The target is ribosome-binding factor A from Thermodesulfobium.

Target sequence: MSVKAERLKETIRKELAVLLYELKDVRIKSMVSIMELDMSSDHKNIKVWVSIYGDEKSKEETMKGLVSASRFLRGELARRIGLKYAPQILFAIDNSLERGDKIFEILKKIEH

Starting minibinder: PPESEAERIRRLSRKLRRKHPHEYEDLKLQLKKHVGIPRDEPIDPEKIEQKIAAMPETAPNIRRKKELRRILALLSQ

The two are predicted to dock like this:
């Protein structure tokens, strides 16, 4: 991946984190961490892998809120970064230990 | 002797900051969102604990308060 593509991906991640803070959907009851971004080669599609902290019911509700916000997020992301084309944003829960950071595994360790 | 809870929290906090700095910053934003602190305000552990304590002691809130306190402890090292 080029240096320019890596810098764009980092910028997108930072802005998405701010946008997630700003979301007001009451279904978003759990804390959400962005674990990884998979960006298509044409930069028109972004898959956002998230970890969600909470029980299965609150994870489900939080995911519904994120999915419902996807159109708003793509528009705001494009506006804030100055993208010519607003990328499609797809959320997926990262339940795999093979992916990225293990922040919620760390949090589980302190639950003892 | 086994590691104390305080020692565990300090160790895990250092690991999170060193190896997962973006996620550490994301977690600070999320804590502020869920306790109602402005994004640009720094983490003040006593203020945030006061906000958590003020949450009603309903069954859902008991679990939520415990989760928020664990995250606050992690971020306050």
């Amino acid at each position: 991946m080029s240096v320019k593509a890596e810098r764009l991906k980092e910028t997108i991640r930072k802005e998405l984190a701010v946008l997630l803070y700003e979301l007001k959907d009451v279904r978003i009851k759990s804390m959400v961490s962005i674990m990884e971004l998979d960006m298509s080669s044409d930069h028109k599609n972004i898959k956002v892998w998230v970890s969600i902290y909470g029980d299965e019911k609150s994870k489900e509700e939080t995911m519904k809120g994120l999915v419902s916000a996807s159109r708003f997020l793509r528009g705001e992301l494009a506006r804030r970064i100055g993208l010519k084309y607003a990328p499609q944003i797809l959320f997926a829960i990262d339940n795999s230990l093979e992916r990225g950071d293990k922040i919620f595994e760390i949090l589980k360790k302190i639950e003892h | 002797p086994p590691e104390s809870e305080a020692e565990r929290i300090r160790r895990l906090s250092r690991k999170l900051r060193r190896k997962h700095p973006h996620e550490y910053e994301d977690l600070k934003l999320q804590l502020k969102k869920h306790v109602g602190i402005p994004r640009d305000e720094p983490i003040d552990p006593e203020k945030i604990e006061q906000k958590i304590a003020a949450m009603p002691e309903t069954a859902p809130n008991i679990r939520r308060k415990k989760e928020l306190r664990r995250i606050l402890a992690l971020l306050s090292q």

All structures here were modelled rather than measured, and every statement about binding is a prediction drawn from those models.

The first variant was E23Q, in binder helix 2, where the glutamate formed a salt bridge with the target's R13. Predicted affinity was higher, and this became the working design. The glutamine lay against the target's M35 instead, suggesting that a neutral side chain suits this partly nonpolar spot.

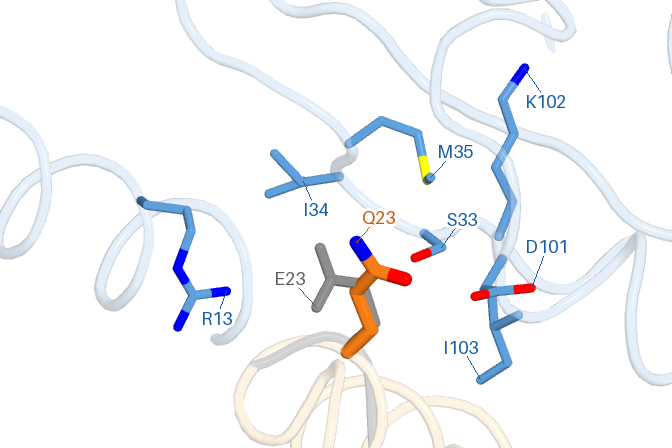
E23Q near the target's R13 and M35, with the old side chain gray, the new one orange and target residues blue. Only one of the repeated predictions is pictured each time, with dashes for its possible hydrogen bonds; the discussion ignores those that don't recur across predictions.

R39K/R70Q changed a loop arginine that touched the target's V18 and Y21, and a helix 4 arginine bonded to its Y53 and E111. The calculation favored the pair, and both were kept. K39 preserved the loop's contacts, while Q70 retained the Y53 hydrogen bond but lost the salt bridge. These contacts do not explain the gain.

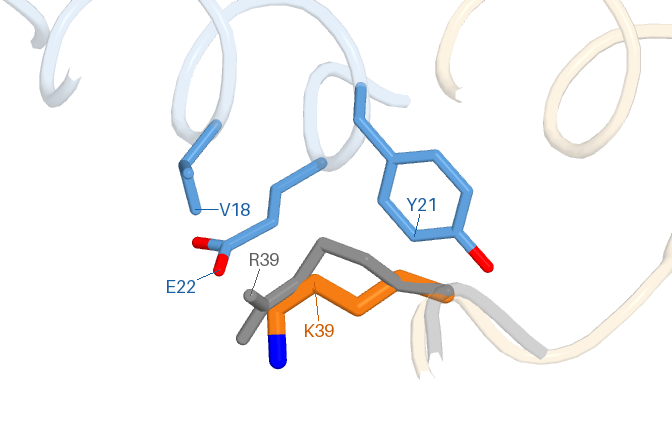
R39K beside the target's V18, Y21 and E22.

E67L/L74R altered helix 4, where E67 rested on the target's Y53 and L74 on its I103. This variant ranked far worse and yielded no reliable model of the complex. A charge on a hydrophobic patch could be responsible, as could losing the glutamate.

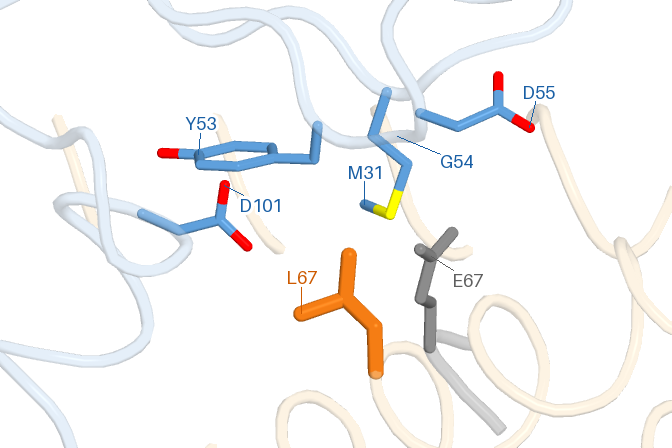
E67L with the target's M31, Y53 and D55.

K15Q/K33F removed two lysines: K15, in helix 1, paired with the target's D101, and K33, in helix 2, bonded to the backbone of its Y21 and L23. Predicted binding was much weaker, and the binder's placement became uncertain. Phenylalanine cannot donate those hydrogen bonds, a plausible cost.

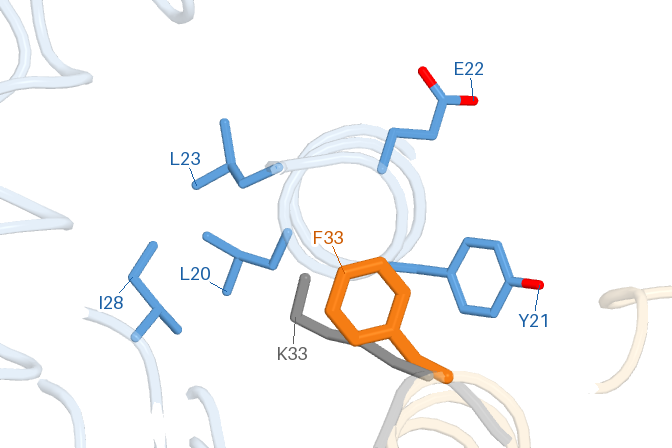
K33F, overlaid on the earlier pose, near the target's Y21 and L23.

In K32W/H34T, both in helix 2, the lysine had only grazed the target's Y21, whereas the histidine lay along its K29, S30 and M31, bonding to the S30 backbone. The calculation strongly disfavored the pair and gave no dependable pose. Threonine may be too short to replace the histidine.

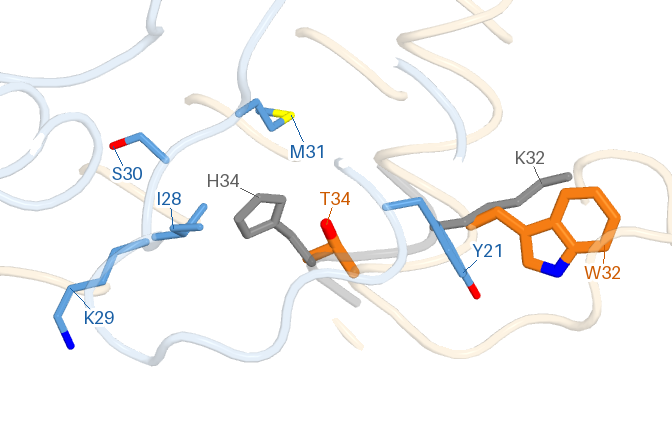
H34T and K32W, overlaid on the earlier pose, with the target's Y21 and K29 to M31.

L12F/R64L/E67D replaced a helix 1 leucine touching the target's I106, a helix 4 arginine brushing its K29, and the glutamate on its Y53. Predicted affinity was far lower. With no trustworthy complex to inspect, the cause remained open, although aspartate's unchanged charge was evidently no guarantee of success.

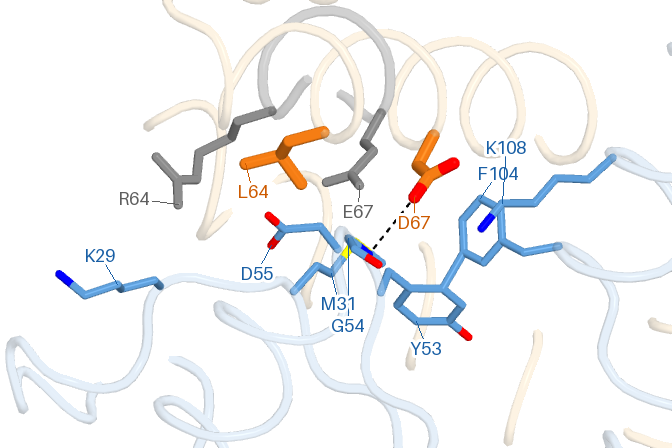
E67D and R64L near the target's K29, Y53 and D55.

L27V/K33R/R63L changed a helix 2 leucine against the target's F104, the backbone-binding lysine, and a helix 4 arginine against its D55. The combination was expected to hurt considerably. Yet V27 added the target's I103, R33 added a bond to its I28 backbone, and L63 reached its M31 and Y53. Binder H34 lost its bond to the target's S30, which may have outweighed these gains.

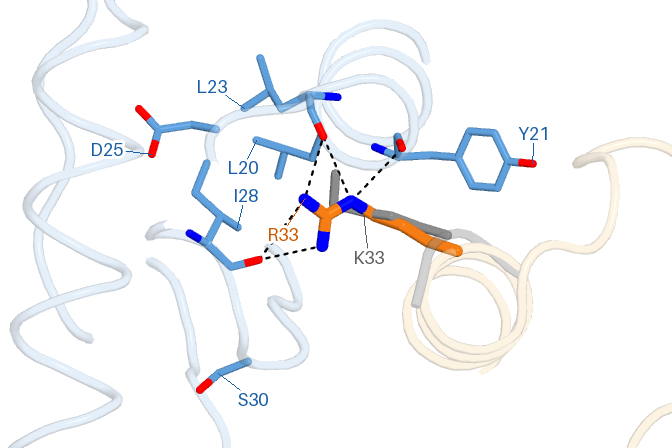
K33R among the target's Y21, L23 and I28.

K15E/R63E/I71V reversed the charges beside the target's D101 and D55 and shortened a helix 4 isoleucine touching its M31, Y53 and F104. Predicted binding was stronger, so all three entered the working design. The glutamates made little contact, and V71 traded the target's F104 for L107. Binder Q23 and D26 gained hydrogen bonds to the target's I34 backbone and S33, respectively, so the benefit may have come from better overall seating.

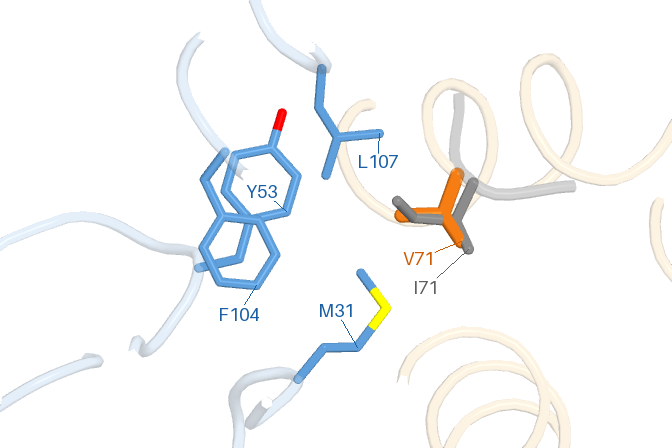
I71V with the target's M31, Y53, F104 and L107.

R8K/Q70R involved a helix 1 arginine bonded to the backbone of the target's K109 and I110, and the glutamine bonded to its Y53 and E111. Predicted affinity was essentially unchanged, and neither swap was adopted. K8 kept only the K109 bond, while R70 moved to the target's L107 and I110, bonding to the latter's backbone. Gains and losses perhaps balanced.

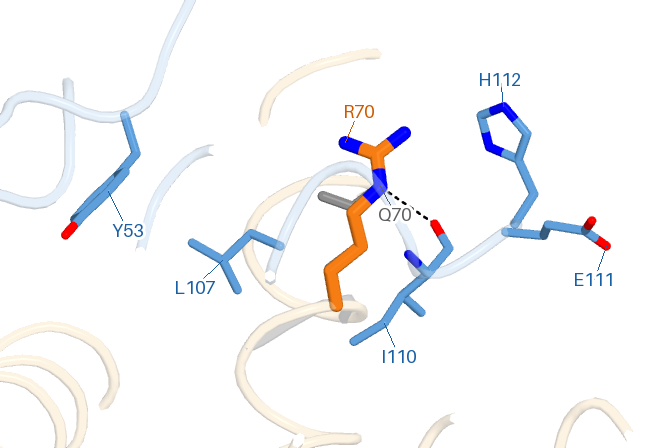
Q70R near the target's Y53, L107, I110 and E111.

Q30W/E67W put tryptophans in place of the glutamate on the target's Y53 and a helix 2 glutamine that touched its M31 and bonded to its V32 backbone. The variant ranked far worse, with no convincing docked arrangement. The large rings may not have fitted, and tryptophan would struggle to reproduce the glutamine's bond.

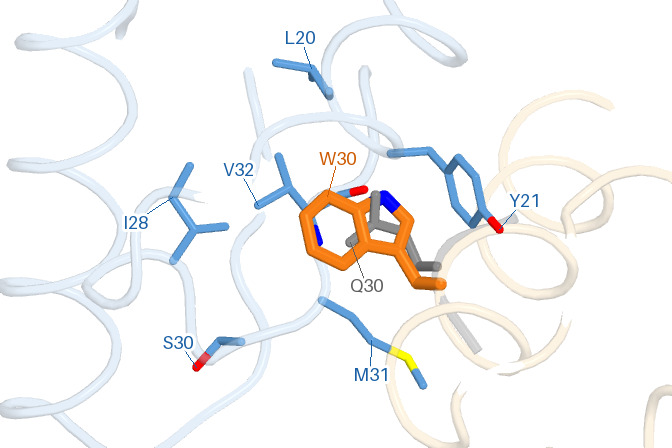
Q30W beside the target's S30, M31 and V32.

L29M/Q30M/A73N changed that same glutamine, the neighboring leucine on the target's A17 and Y21, and a helix 4 alanine at the edge of its I110. Predicted binding was much weaker. M29 shifted from the target's A17 to V18, and N73 found no lasting partner. M30 kept the packing but lacked the backbone bond, suggesting that this position needs a polar tip.

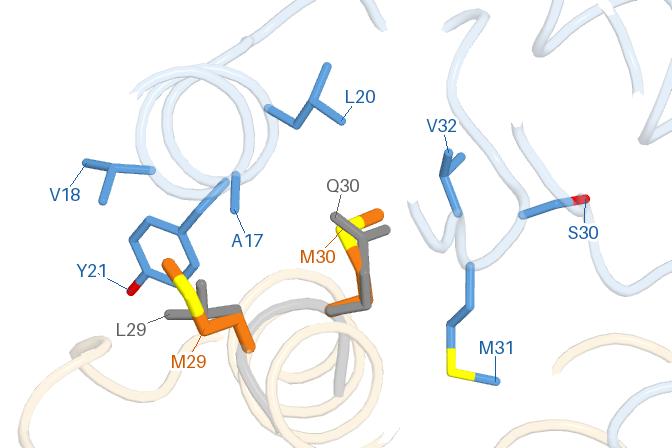
Q30M and L29M with the target's A17, V18, Y21, M31 and V32.

In R8S/L12Y/R64Y, the original residues had bonded to the target's K109 and I110 backbone, packed against its I106 and K109, and skimmed its K29, respectively. The calculation strongly disfavored the set. S8 was apparently too short for the bonds, Y12 touched the target's I106 and I110, and Y64 stayed peripheral. Binder Q23 and D26 also lost bonds to the target's strand, hinting at a wider shift.

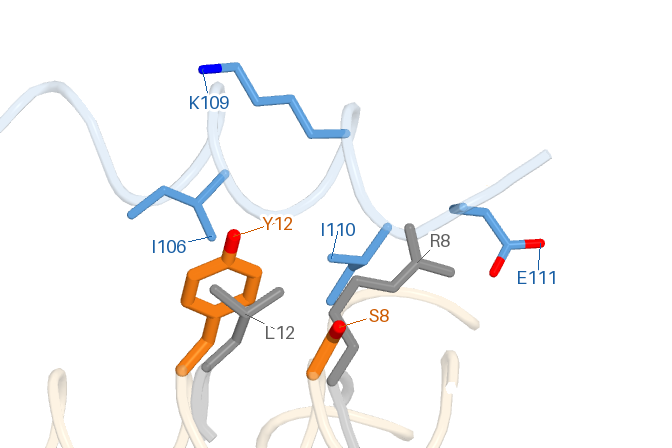
L12Y and R8S near the target's I106, K109 and I110.

H34K/E67T replaced the histidine bonded to the target's S30 and the glutamate resting on its Y53. Predicted affinity was far lower. K34 bonded to the target's I28 and K29 backbone instead, T67 made only faint contact, and binder Q70 lost its bond to the target's Y53. A looser hold around that tyrosine may have contributed.

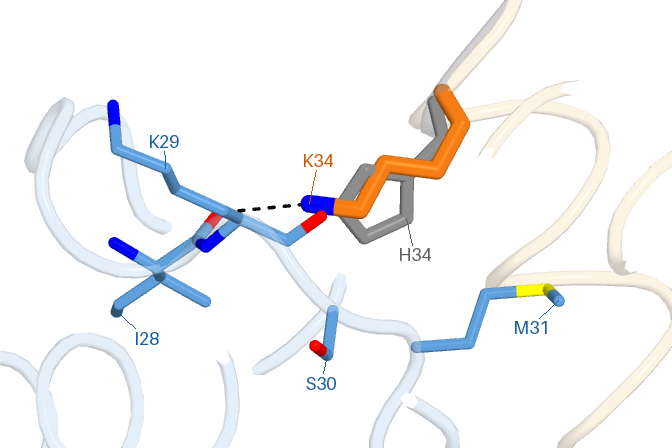
H34K along the target's I28, K29, S30 and M31.

Q23L/Q70L exchanged two glutamines, one bonded to the target's I34 backbone and the other to its Y53 and E111. The swaps were expected to hurt. L23 touched the target's I103 and L70 its L107, I110 and E111, but the hydrogen bonds vanished, along with those from binder D26 to the target's strand. Nonpolar packing apparently could not compensate.

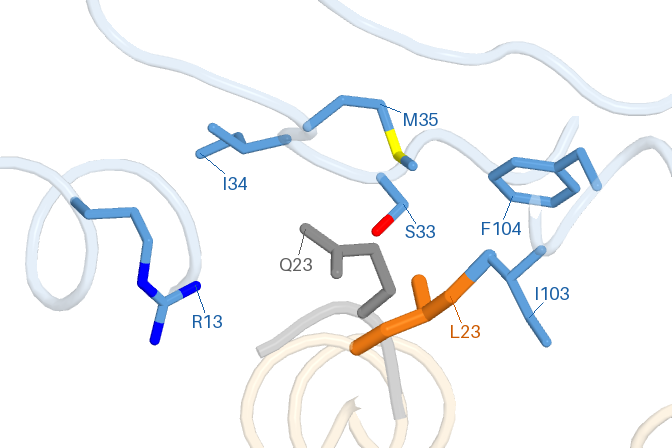
Q23L near the target's S33, I34, M35 and I103.

D26N/K39P changed a helix 2 aspartate that paired with the target's R13 and bonded to its S33 and I34, plus the loop lysine on its V18 and Y21. This variant ranked worse. N26 bonded to the target's V32 and I34 backbone but lost the salt bridge. P39, having no backbone NH, lost the bond to the target's Y21. Either loss could account for the decline.

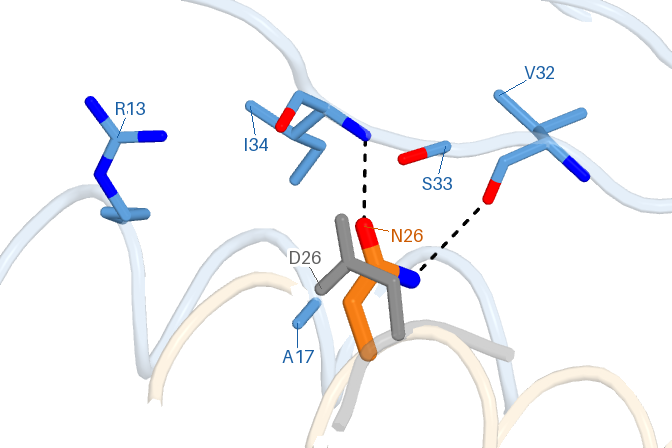
D26N with the target's R13, A17, V32, S33 and I34.

L12M/Q23D/L68F altered the leucine on the target's I106 and K109, the glutamine bonded to its I34, and a helix 4 leucine on its M31. Predicted binding was much weaker, and no credible pose emerged. An acid at position 23 had already ranked below glutamine, so D23 is a suspect, though it was not tested alone.

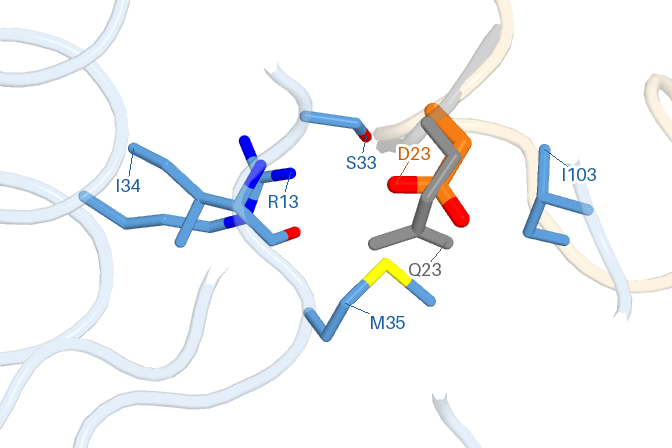
Q23D, overlaid on the earlier pose, near the target's R13, I34 and M35.

E5R reversed a helix 1 charge that lay against the target's H112. The ranking hardly moved, and the working design stood. R5 only brushed the target's I110 and H112, suggesting that this edge position contributes little.

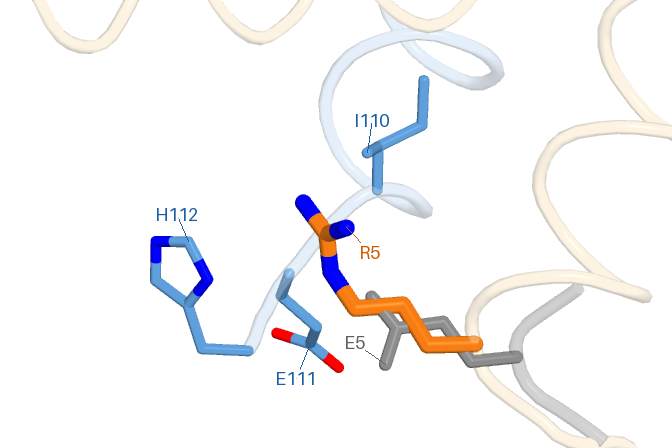
E5R beside the target's I110, E111 and H112.

R8K/H20F changed the arginine bonded to the target's K109 and I110 backbone, and a loop histidine with no persistent target contact. Predicted affinity was higher, and both swaps were kept. K8 retained the K109 bond, while F20 settled against the target's R99, K102, I103 and I106. Binder R64 also gained a salt bridge to the target's D55. Covering nonpolar surface with the ring is the likeliest explanation, although H20F was never isolated.

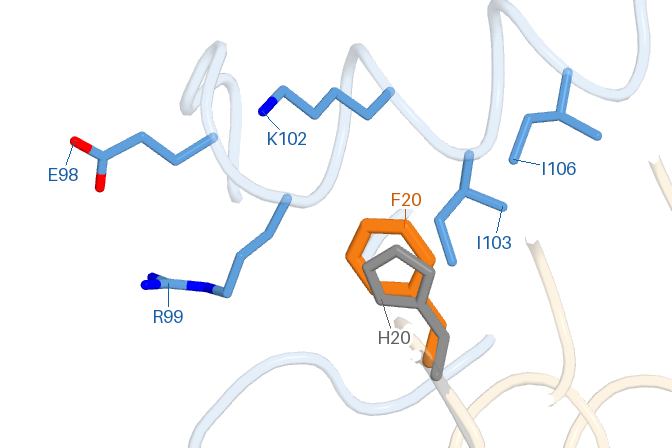
H20F against the target's R99, K102, I103 and I106.

The best design carried R8K, K15E, H20F, E23Q, R39K, R63E, R70Q and I71V. It ranked far better than the start, with a confidently modelled interface.

Final sequence: PPESEAEKIRRLSRELRRKFPHQYEDLKLQLKKHVGIPKDEPIDPEKIEQKIAAMPETAPNIERKKELRQVLALLSQ

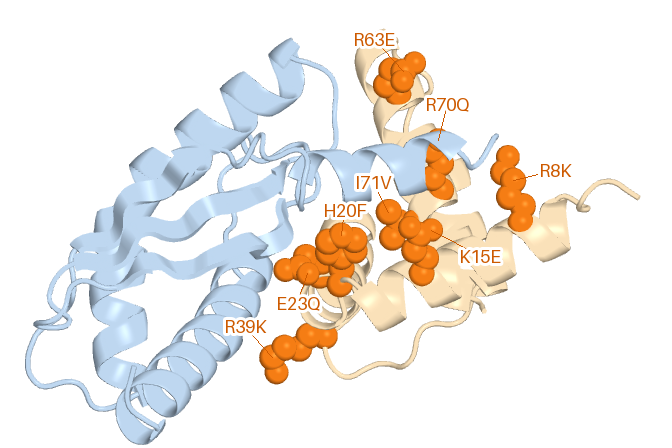
The final complex, with the target pale blue, the binder pale orange and the changed side chains as orange spheres.

For this target, the predictions favor hydrophobic cover of its I103, I106, L107 and I110, supplied by binder I9, L12, L16, F20, V71 and L74. Aliphatic L68 and V71 cover the target's M31, and L29 sits against its Y21. They also favor polar side chains that reach exposed target backbone: binder Q23 and D26 to I34, Q30 to V32, K33 to Y21 and L23, H34 to S30, and K8 and Q70 to the C-terminal region. Binder position 39 appears to need a backbone able to bond to the target's Y21.

The calculations argue against trading these polar anchors for nonpolar residues, placing an acid at binder position 23, or replacing binder L12 or E67. Most of those warnings come from combined swaps, so individual blame is uncertain. Added contacts alone did not ensure stronger predicted binding, and several favored variants gave up a salt bridge.